The chemical problem on this face of EthD, an ethyl tert-butyl ether degradation protein from Actinomycetes, is twofold. An exposed strand offers backbone hydrogen bonds, while the helices beside it present mostly nonpolar side chains. The binder here is an antibody Fv. All structures and outcomes come from computational prediction, so real binding may differ.

Target: MTNTLLALYNQPKDPAAFDRHYEETHSELGLAFPGLQSFSGTHPDLGADGSPAPYYFVAILTFDDEDALSAALASPAGEAAVADLANFAGAGVTLLHGPTTVYK

Starting Fv: VH: QVQLVQSGAEVKKPGSSVKVSCKASGGLFSYYAYGWVRQAPGQGLEWVGSVFPVLDETNYARKFQGRVTITADKSSNIAYMELTSLRFEDTAVYYCARFGEDDSVIEINGPKEGLGVWGQGTTVTVSS VL: QSALTQPPSASGSPGQSVTISCTGTYNDVEMRNAISWYQQHAGKVPKLMIFEVSKRASGVPDRFSGSKSGNTASLTVSGLQAEDEADYYCSSYSNSLKLMVFGGGTKLTVL

Structure prediction before any mutation:
């Protein structure tokens, strides 16, 4: 069953620096994950009053099954991606993972 | 549902060393922080230190600095705590515990979730 | 290191509420959100009850609640039951120092 890794990034002190580093460096580390099937990200919209969403950026990575996701995180590519977080994600990130049902 | 299984009881002489192991039975071992907590007979819980394997981070309570080494073997999913120059007051149950109780949630920027999963404890008795 | 102060004992009758305090410094309690509570029955391993001040761990009844005000964190057990008789420990974790401290523990007796 398809398994999804979600990376939920907290609001950074410097959003422009976050975005630049992610686009220029961190995304390439994510692309190096073995068994990666898809990789996308979204900046959740602000609230109607201009308040920040609960997370600043959400990365979405999919794998063929649970073993593929686990192997990717345990791989040198996974460790390199975690090591890079200190360069731009000092405000914190939460990783969620689990089975995914595809409806369309 | 990670389980933490610790090595068996140890009887040691003063001045010697003990090394306690803590094997995690679940995946993604390196992505969680593991703490060591001890409890002397009739006493409260005492923090010893921690390891966060994916970050290669170890930290020790000041009381134990110089006598404790905490390590993790990512390939075997085992955390270790070694305590040297043992004294009678080191007699305690030594627990390993994992931060976070949910195997599907990983907090990379340091654990805030409390010690959610506990090993069964390892009794270390220091006796002449 | 900083210490967290708990009363050594607390008691209540079945069905009542009991609050256990955990008092520290500004740096141990007021400014931190990584505050947890553990329950330990005699001869058993500790069990996480509350984390992040007020979040209940999986399977913990809603009669256990956590809060903080100033330098004091509190665990409240409402609808007290005989099985609640245990030792209770608070803790505070500093992510910047990678340091956890525990309170001295409170023996809760159900009368």
């Amino acid at each position: 069953m398809t398994n999804t890794l979600l990376a939920l990034y907290n609001q950074p002190k410097d959003p422009a620096a976050f975005d630049r580093h992610y686009e220029e460096t961190h995304s390439e580390l994510g692309l190096a994950f073995p068994g990666l099937q898809s990789f996308s990200g979204t900046h959740p919209d602000l609230g109607a009053d201009g308040s920040p969403a609960p997370y600043y950026f959400v990365a979405i990575l999919t794998f063929d099954d649970e073993d593929a996701l686990s192997a990717a995180l345990a791989s040198p590519a996974g460790e390199a991606a975690v090591a890079d977080l200190a360069n731009f994600a000092g405000a914190g990130v939460t990783l969620l993972h689990g089975p995914t049902t595809v409806y369309k | 549902q990670v389980q933490l299984v610790q090595s068996g009881a140890e009887v040691k002489k003063p001045g010697s060393s003990v090394k306690v192991s803590c094997k995690a039975s679940g995946g993604l071992f390196s992505y969680y922080a593991y703490g060591w907590v001890r409890q002397a007979p009739g006493q409260g819980l005492e923090w010893v230190g921690s390891v966060f394997p994916v970050l290669d981070e170890t930290n020790y309570a000041r009381k134990f600095q110089g006598r404790v080494t905490i390590t993790a073997d990512k390939s075997s999913n085992i955390a270790y705590m070694e305590l040297t120059s043992l004294r009678f007051e080191d007699t305690a149950v030594y627990y390993c515990a994992r931060f976070g109780e949910d195997d599907s949630v990983i907090e990379i920027n340091g654990p805030k979730e409390g010690l959610g999963v506990w090993g069964q404890g390892t009794t270390v008795t220091v006796s002449s | 290191q900083s210490a967290l102060t708990q009363p050594p004992s607390a008691s209540g009758s079945p069905g009542q509420s009991v609050t256990i305090s955990c008092t520290g410094t500004y740096n141990d309690v007021e400014m931190r959100n990584a505050i947890s509570w553990y329950q330990q029955h005699a001869g058993k391993v500790p069990k996480l009850m509350i984390f992040e001040v007020s979040k209940r761990a999986s399977g913990v009844p809603d009669r256990f609640s956590g809060s903080k005000s100033g330098n004091t964190a509190s665990l409240t057990v409402s609808g007290l039951q005989a099985e609640d008789e245990a030792d209770y420990y608070c803790s505070s974790y500093s992510n910047s120092l990678k340091l956890m401290v525990f309170g001295g523990g409170t023996k809760l007796t159900v009368l």

Numbering is sequential along each chain, and heavy or light marks an antibody residue. Initially, CDR-H3 runs along the strand, with heavy S104, I106 and I108 pairing backbones with target H97, L95 and V93. Heavy L28, Y31 and V54 meet the helices, and heavy K74 forms a salt bridge with target E79. Each step is compared with the baseline, the best design so far.

## Step 1: heavy V54→H

This swap is predicted to diminish binding sharply. The valine, in CDR-H2, rests against target V82, whereas the histidine variant cannot be placed reliably. A larger, polar ring probably suits this nonpolar spot poorly.

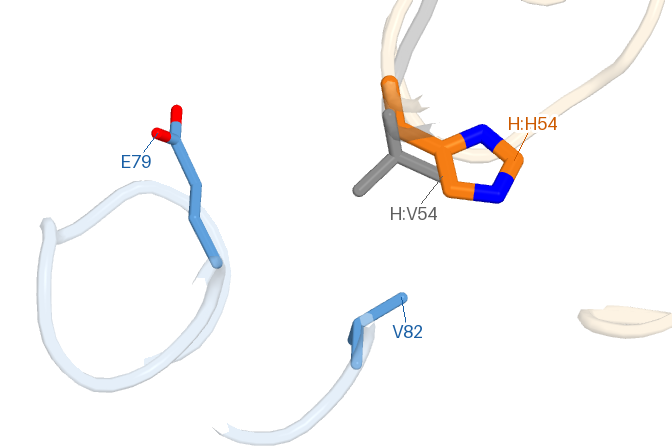
Heavy V54→H near target E79 and V82, with the old side chain gray, the new one orange and target residues blue. These views use one predicted model apiece and draw its polar contacts as dashes; some don't hold up in repeat predictions, and the text doesn't count them.

## Step 2: heavy N109→L

Predicted binding is improved, and the swap enters the baseline. The asparagine, in CDR-H3, hydrogen-bonds to the backbone of target G90 and touches G92. Leucine instead reaches target L85 and A86, suggesting that covering this nonpolar helix surface is worth more than the hydrogen bond.

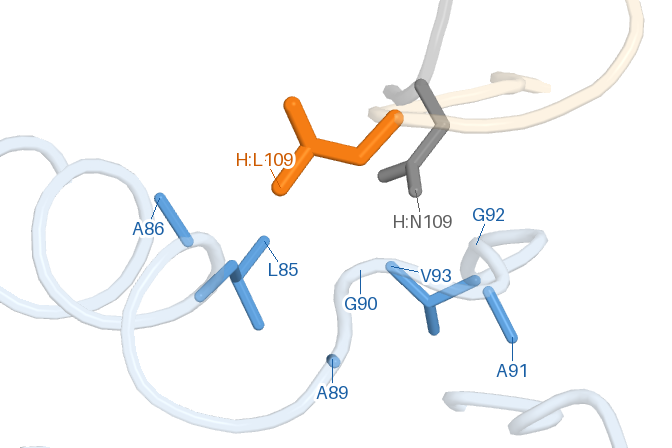
Heavy N109→L with target L85, A86 and A89 through V93.

## Step 3: heavy L28→V + Y31→D + V105→L + L109→P

The combination is far inferior by the score. The old residues touch target L73, V82, L85 and L96, among others, and the variant has no dependable pose. Charge near nonpolar surface or proline's backbone constraint could be responsible, but neither is isolated.

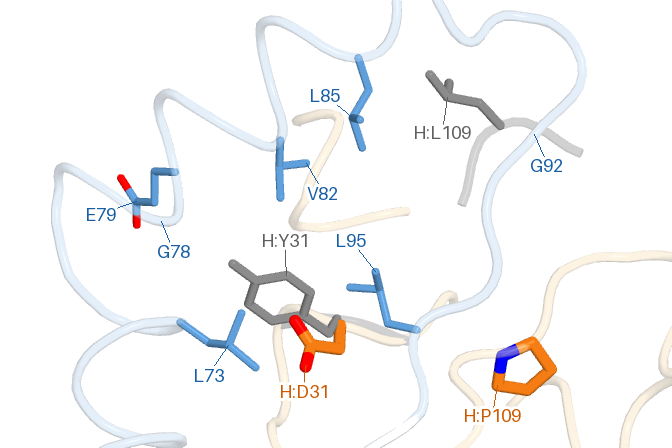
Heavy Y31→D + L109→P laid onto the earlier pose, near target L73, V82, L85 and L95.

## Step 4: heavy V105→I

Predicted binding is reduced. Both side chains lean on target L96, but nearby heavy E107 loses its hydrogen bond and packing with target T94. The added bulk may shift how CDR-H3 lies along the strand in this baseline.

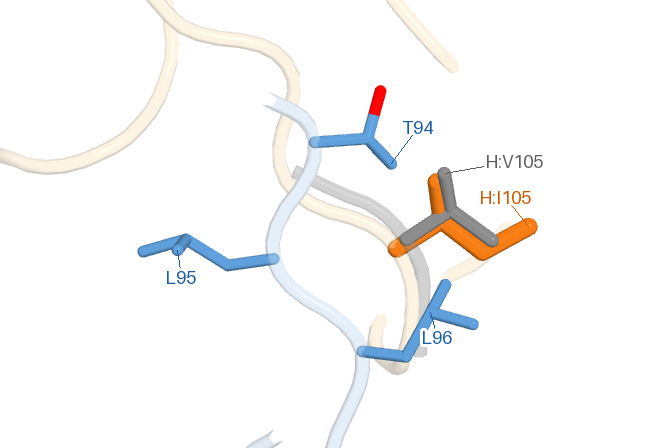
Heavy V105→I beside target T94, L95 and L96.

## Step 5: heavy Y31→V

Predicted binding is essentially unchanged, so tyrosine stays. This CDR-H1 residue hydrogen-bonds to the backbone of target L73 and covers L73, V82 and L95, while valine touches only L73.

Heavy S30, F52 and L55 pick up target A74, V82 and E79, respectively, as heavy L28 leaves target L73 and the heavy K74 salt bridge breaks. The gains and losses may roughly cancel.

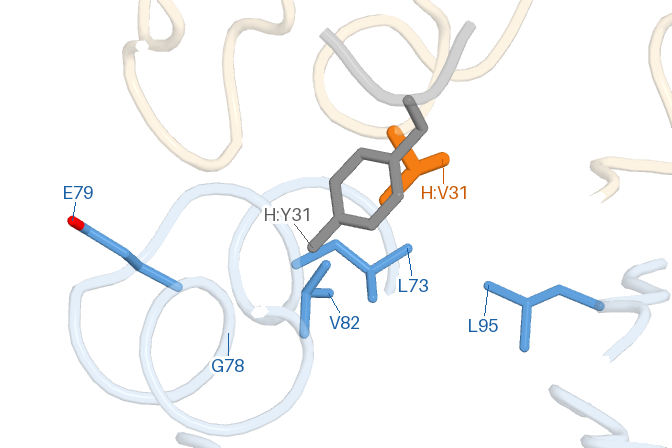
Heavy Y31→V among target L73, G78, E79, V82 and L95.

## Step 6: heavy E107→V + L109→F + G110→Q + light S54→N

By the score, this set is inferior. Phenylalanine spreads from target L85 and A86 onto the adjoining loop, and glutamine meets target A91 and G92. Valine gives up the hydrogen bond to target T94, which may outweigh the wider coverage. Light position 54 makes no lasting contact either way.

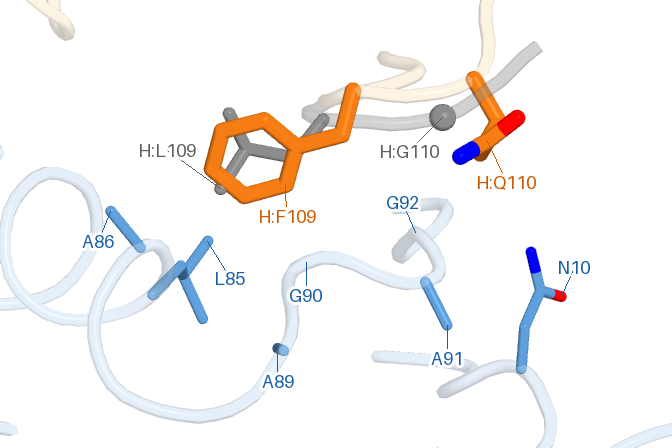
Heavy L109→F + G110→Q near target L85, A86 and A89 through G92.

## Step 7: heavy E107→N + L109→A

The pair is predicted to diminish binding. Asparagine keeps a hydrogen bond to target T94 but loses the packing, and alanine touches target G92 instead of L85 and A86. Shorter side chains plausibly bury less surface, though their effects cannot be separated.

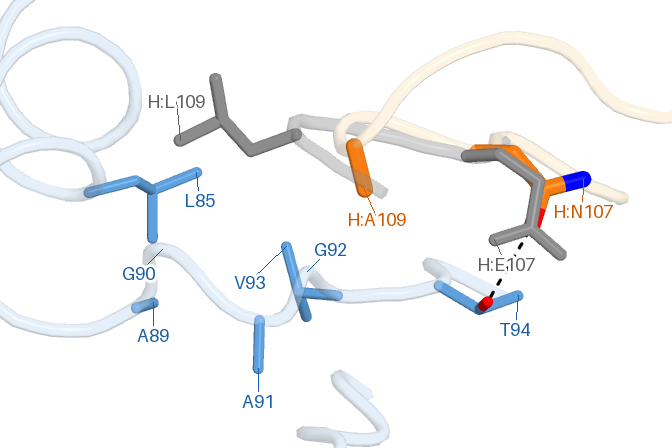
Heavy E107→N + L109→A with target L85 and A89 through T94.

## Step 8: light E30→D + M31→Y

This variant is superior by the score and becomes the baseline. Neither CDR-L1 position touches the target consistently, before or after, so the contacts do not explain the gain.

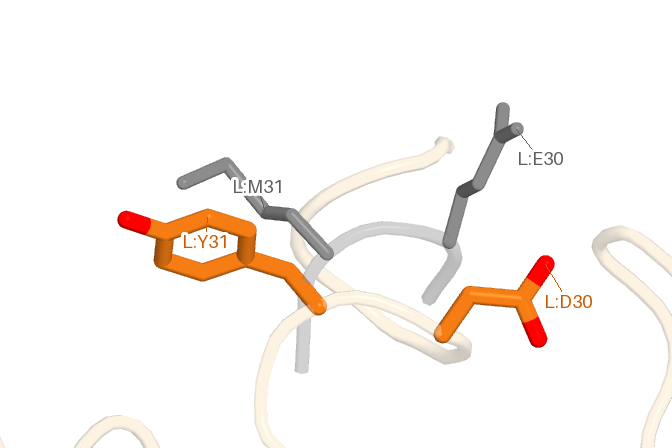
Light E30→D + M31→Y, with no target residue close enough to draw.

## Step 9: heavy D103→I + E107→S

Predicted binding is greatly reduced. In the baseline, the aspartate's backbone hydrogen-bonds to target H97 and the glutamate bonds to target T94. The variant yields no trustworthy arrangement, perhaps because both polar attachments to the strand are disturbed at once.

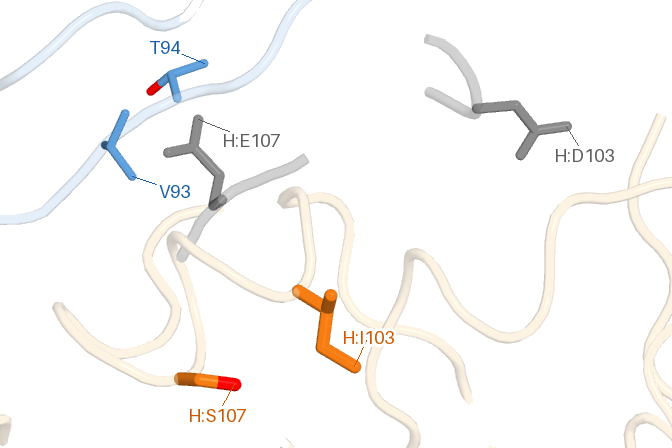
Heavy D103→I + E107→S laid onto the earlier pose, with target V93 and T94.

## Step 10: heavy I106→H + E107→P

The result is far inferior by the score. The old residues hydrogen-bond to target L95 and T94 on the strand, but their replacements land on helix residues A74 and V82. The heavy K74 salt bridge also goes, along with some packing by heavy I108 and L109. Proline fits strands poorly and may break the pairing, although histidine could contribute.

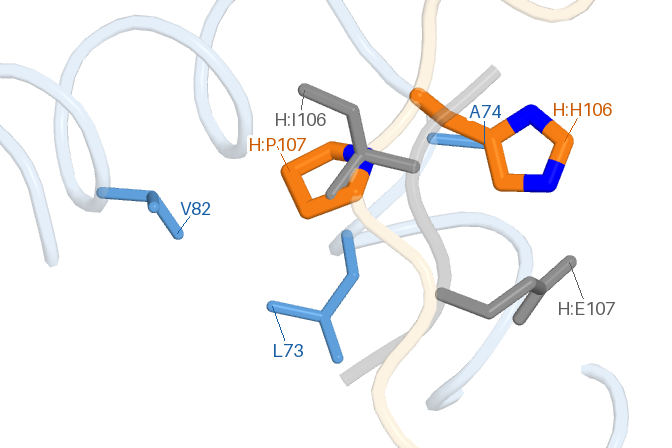
Heavy I106→H + E107→P near target L73, A74 and V82, with the old binder laid onto the new pose.

## Step 11: heavy L28→I

This leaves predicted binding about the same, and the baseline keeps leucine. The CDR-H1 side chain trades target H97 for S70 while retaining L73, apparently an even exchange between similarly nonpolar isomers.

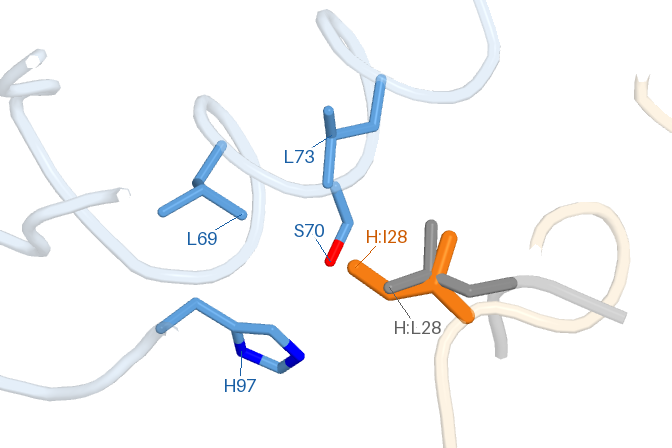
Heavy L28→I beside target L69, S70, L73 and H97.

## Step 12: heavy L28→I + E57→D + F99→E + V105→I

Together these are predicted to boost binding, and all are carried forward. Heavy I28 keeps target H97 but loses L73, heavy I105 stays on target L96, and heavy L55 gains target A83. Heavy positions 57 and 99 have no persistent contact before or after.

Alone, heavy L28→I is neutral, and heavy V105→I is unfavorable on an earlier baseline. Context seems to matter, and no single swap can take the credit.

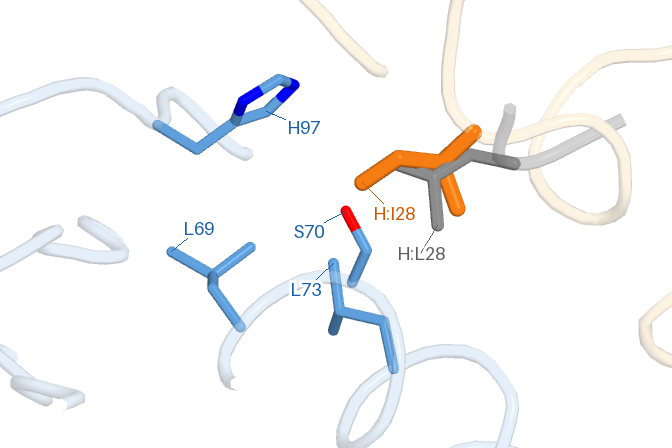
Heavy L28→I with target L69, S70, L73 and H97.

## Step 13: heavy I105→Q

Glutamine is inferior by the score. It keeps isoleucine's contact with target L96 and adds T94, but a polar amide probably pays more to shed water beside a leucine than the extra contact returns.

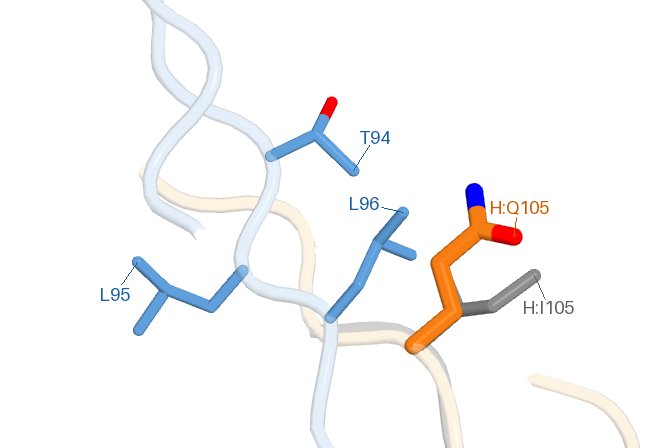
Heavy I105→Q against target T94, L95 and L96.

## Step 14: heavy S104→R + L109→V

Predicted binding is strongly reduced. Arginine, like serine, only grazes the strand, while valine leaves target L85 and A86 for G90. Shorter reach is a plausible cause, as in step 7, but arginine's bulk and charge may also matter.

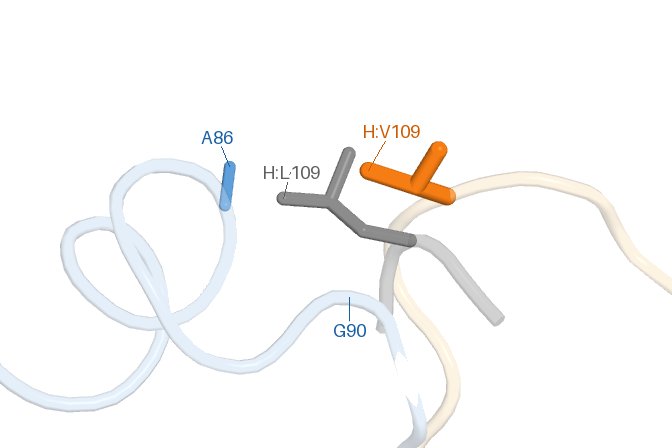
Heavy L109→V near target A86 and G90, with the old binder laid onto the new pose.

## Step 15: heavy I28→K + D103→T

These swaps are predicted to diminish binding greatly. Lysine retains target H97, touches L73 and hydrogen-bonds to S70, while threonine loses the aspartate's marginal contact with H97. The contacts do not account for so large a drop.

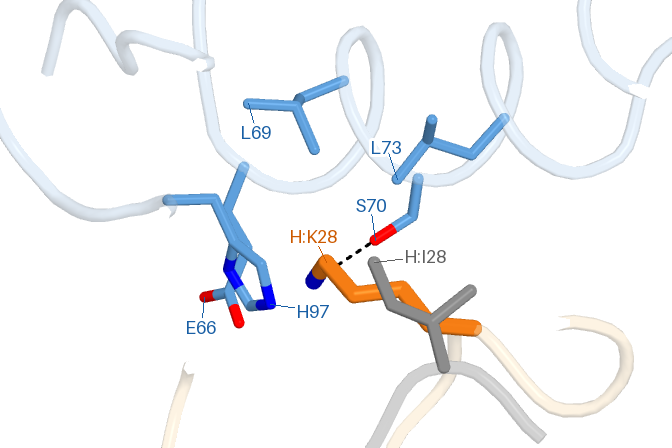
Heavy I28→K among target E66, L69, S70, L73 and H97.

## Step 16: heavy S104→H + I106→L

Here predicted binding is reduced. Histidine settles against target H97, which serine only brushes, and leucine preserves both the backbone bond and the packing with target L95. No lost interaction clearly explains this, though isoleucine's branching generally suits a strand better.

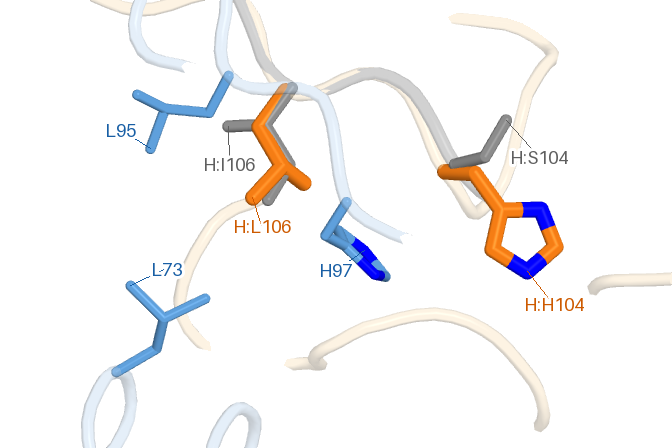
Heavy S104→H + I106→L with target L73, L95 and H97.

## What the predictions favor

The best design comes from step 12, with predicted binding greatly improved over the start. It carries heavy L28→I + E57→D + F99→E + V105→I + N109→L and light E30→D + M31→Y.

Final Fv: VH: QVQLVQSGAEVKKPGSSVKVSCKASGGIFSYYAYGWVRQAPGQGLEWVGSVFPVLDDTNYARKFQGRVTITADKSSNIAYMELTSLRFEDTAVYYCAREGEDDSIIEILGPKEGLGVWGQGTTVTVSS VL: QSALTQPPSASGSPGQSVTISCTGTYNDVDYRNAISWYQQHAGKVPKLMIFEVSKRASGVPDRFSGSKSGNTASLTVSGLQAEDEADYYCSSYSNSLKLMVFGGGTKLTVL

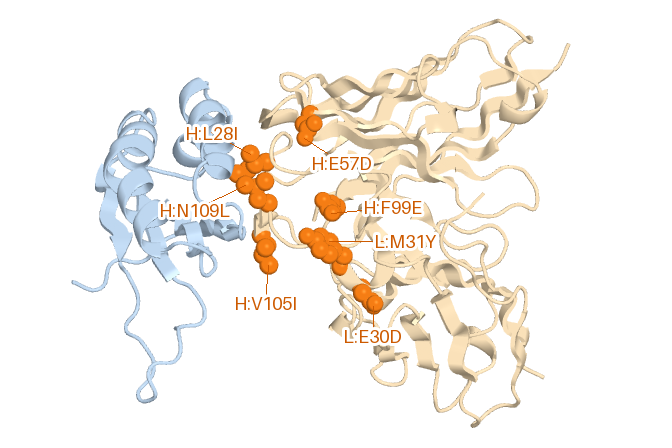
The final complex, with the target pale blue, the binder pale orange and side chains that differ from the start as orange spheres.

The predictions favor a CDR-H3 that pairs with the strand and covers the nonpolar surface beside it. Heavy I106 and I108 supply backbone bonds to target L95 and V93, heavy E107 hydrogen-bonds to target T94, and an aliphatic residue at heavy 105 covers target L96. Leucine at heavy 109, reaching target L85 and A86, is the only gain isolated by a single swap.

On the helices, the modelled interface uses a small nonpolar residue at heavy 54, leucine or isoleucine at heavy 28, and heavy L55 against target V82 and A83. Heavy Y31 and the K74 salt bridge take part, though step 5 suggests that other contacts can compensate for them.

The predictions disfavor histidine at heavy 54 and glutamine at heavy 105. Less certainly, since the evidence comes from combined swaps, they also argue against proline in the strand-binding stretch, replacing heavy E107, shortening heavy L109, or placing charge at heavy 28 or 31.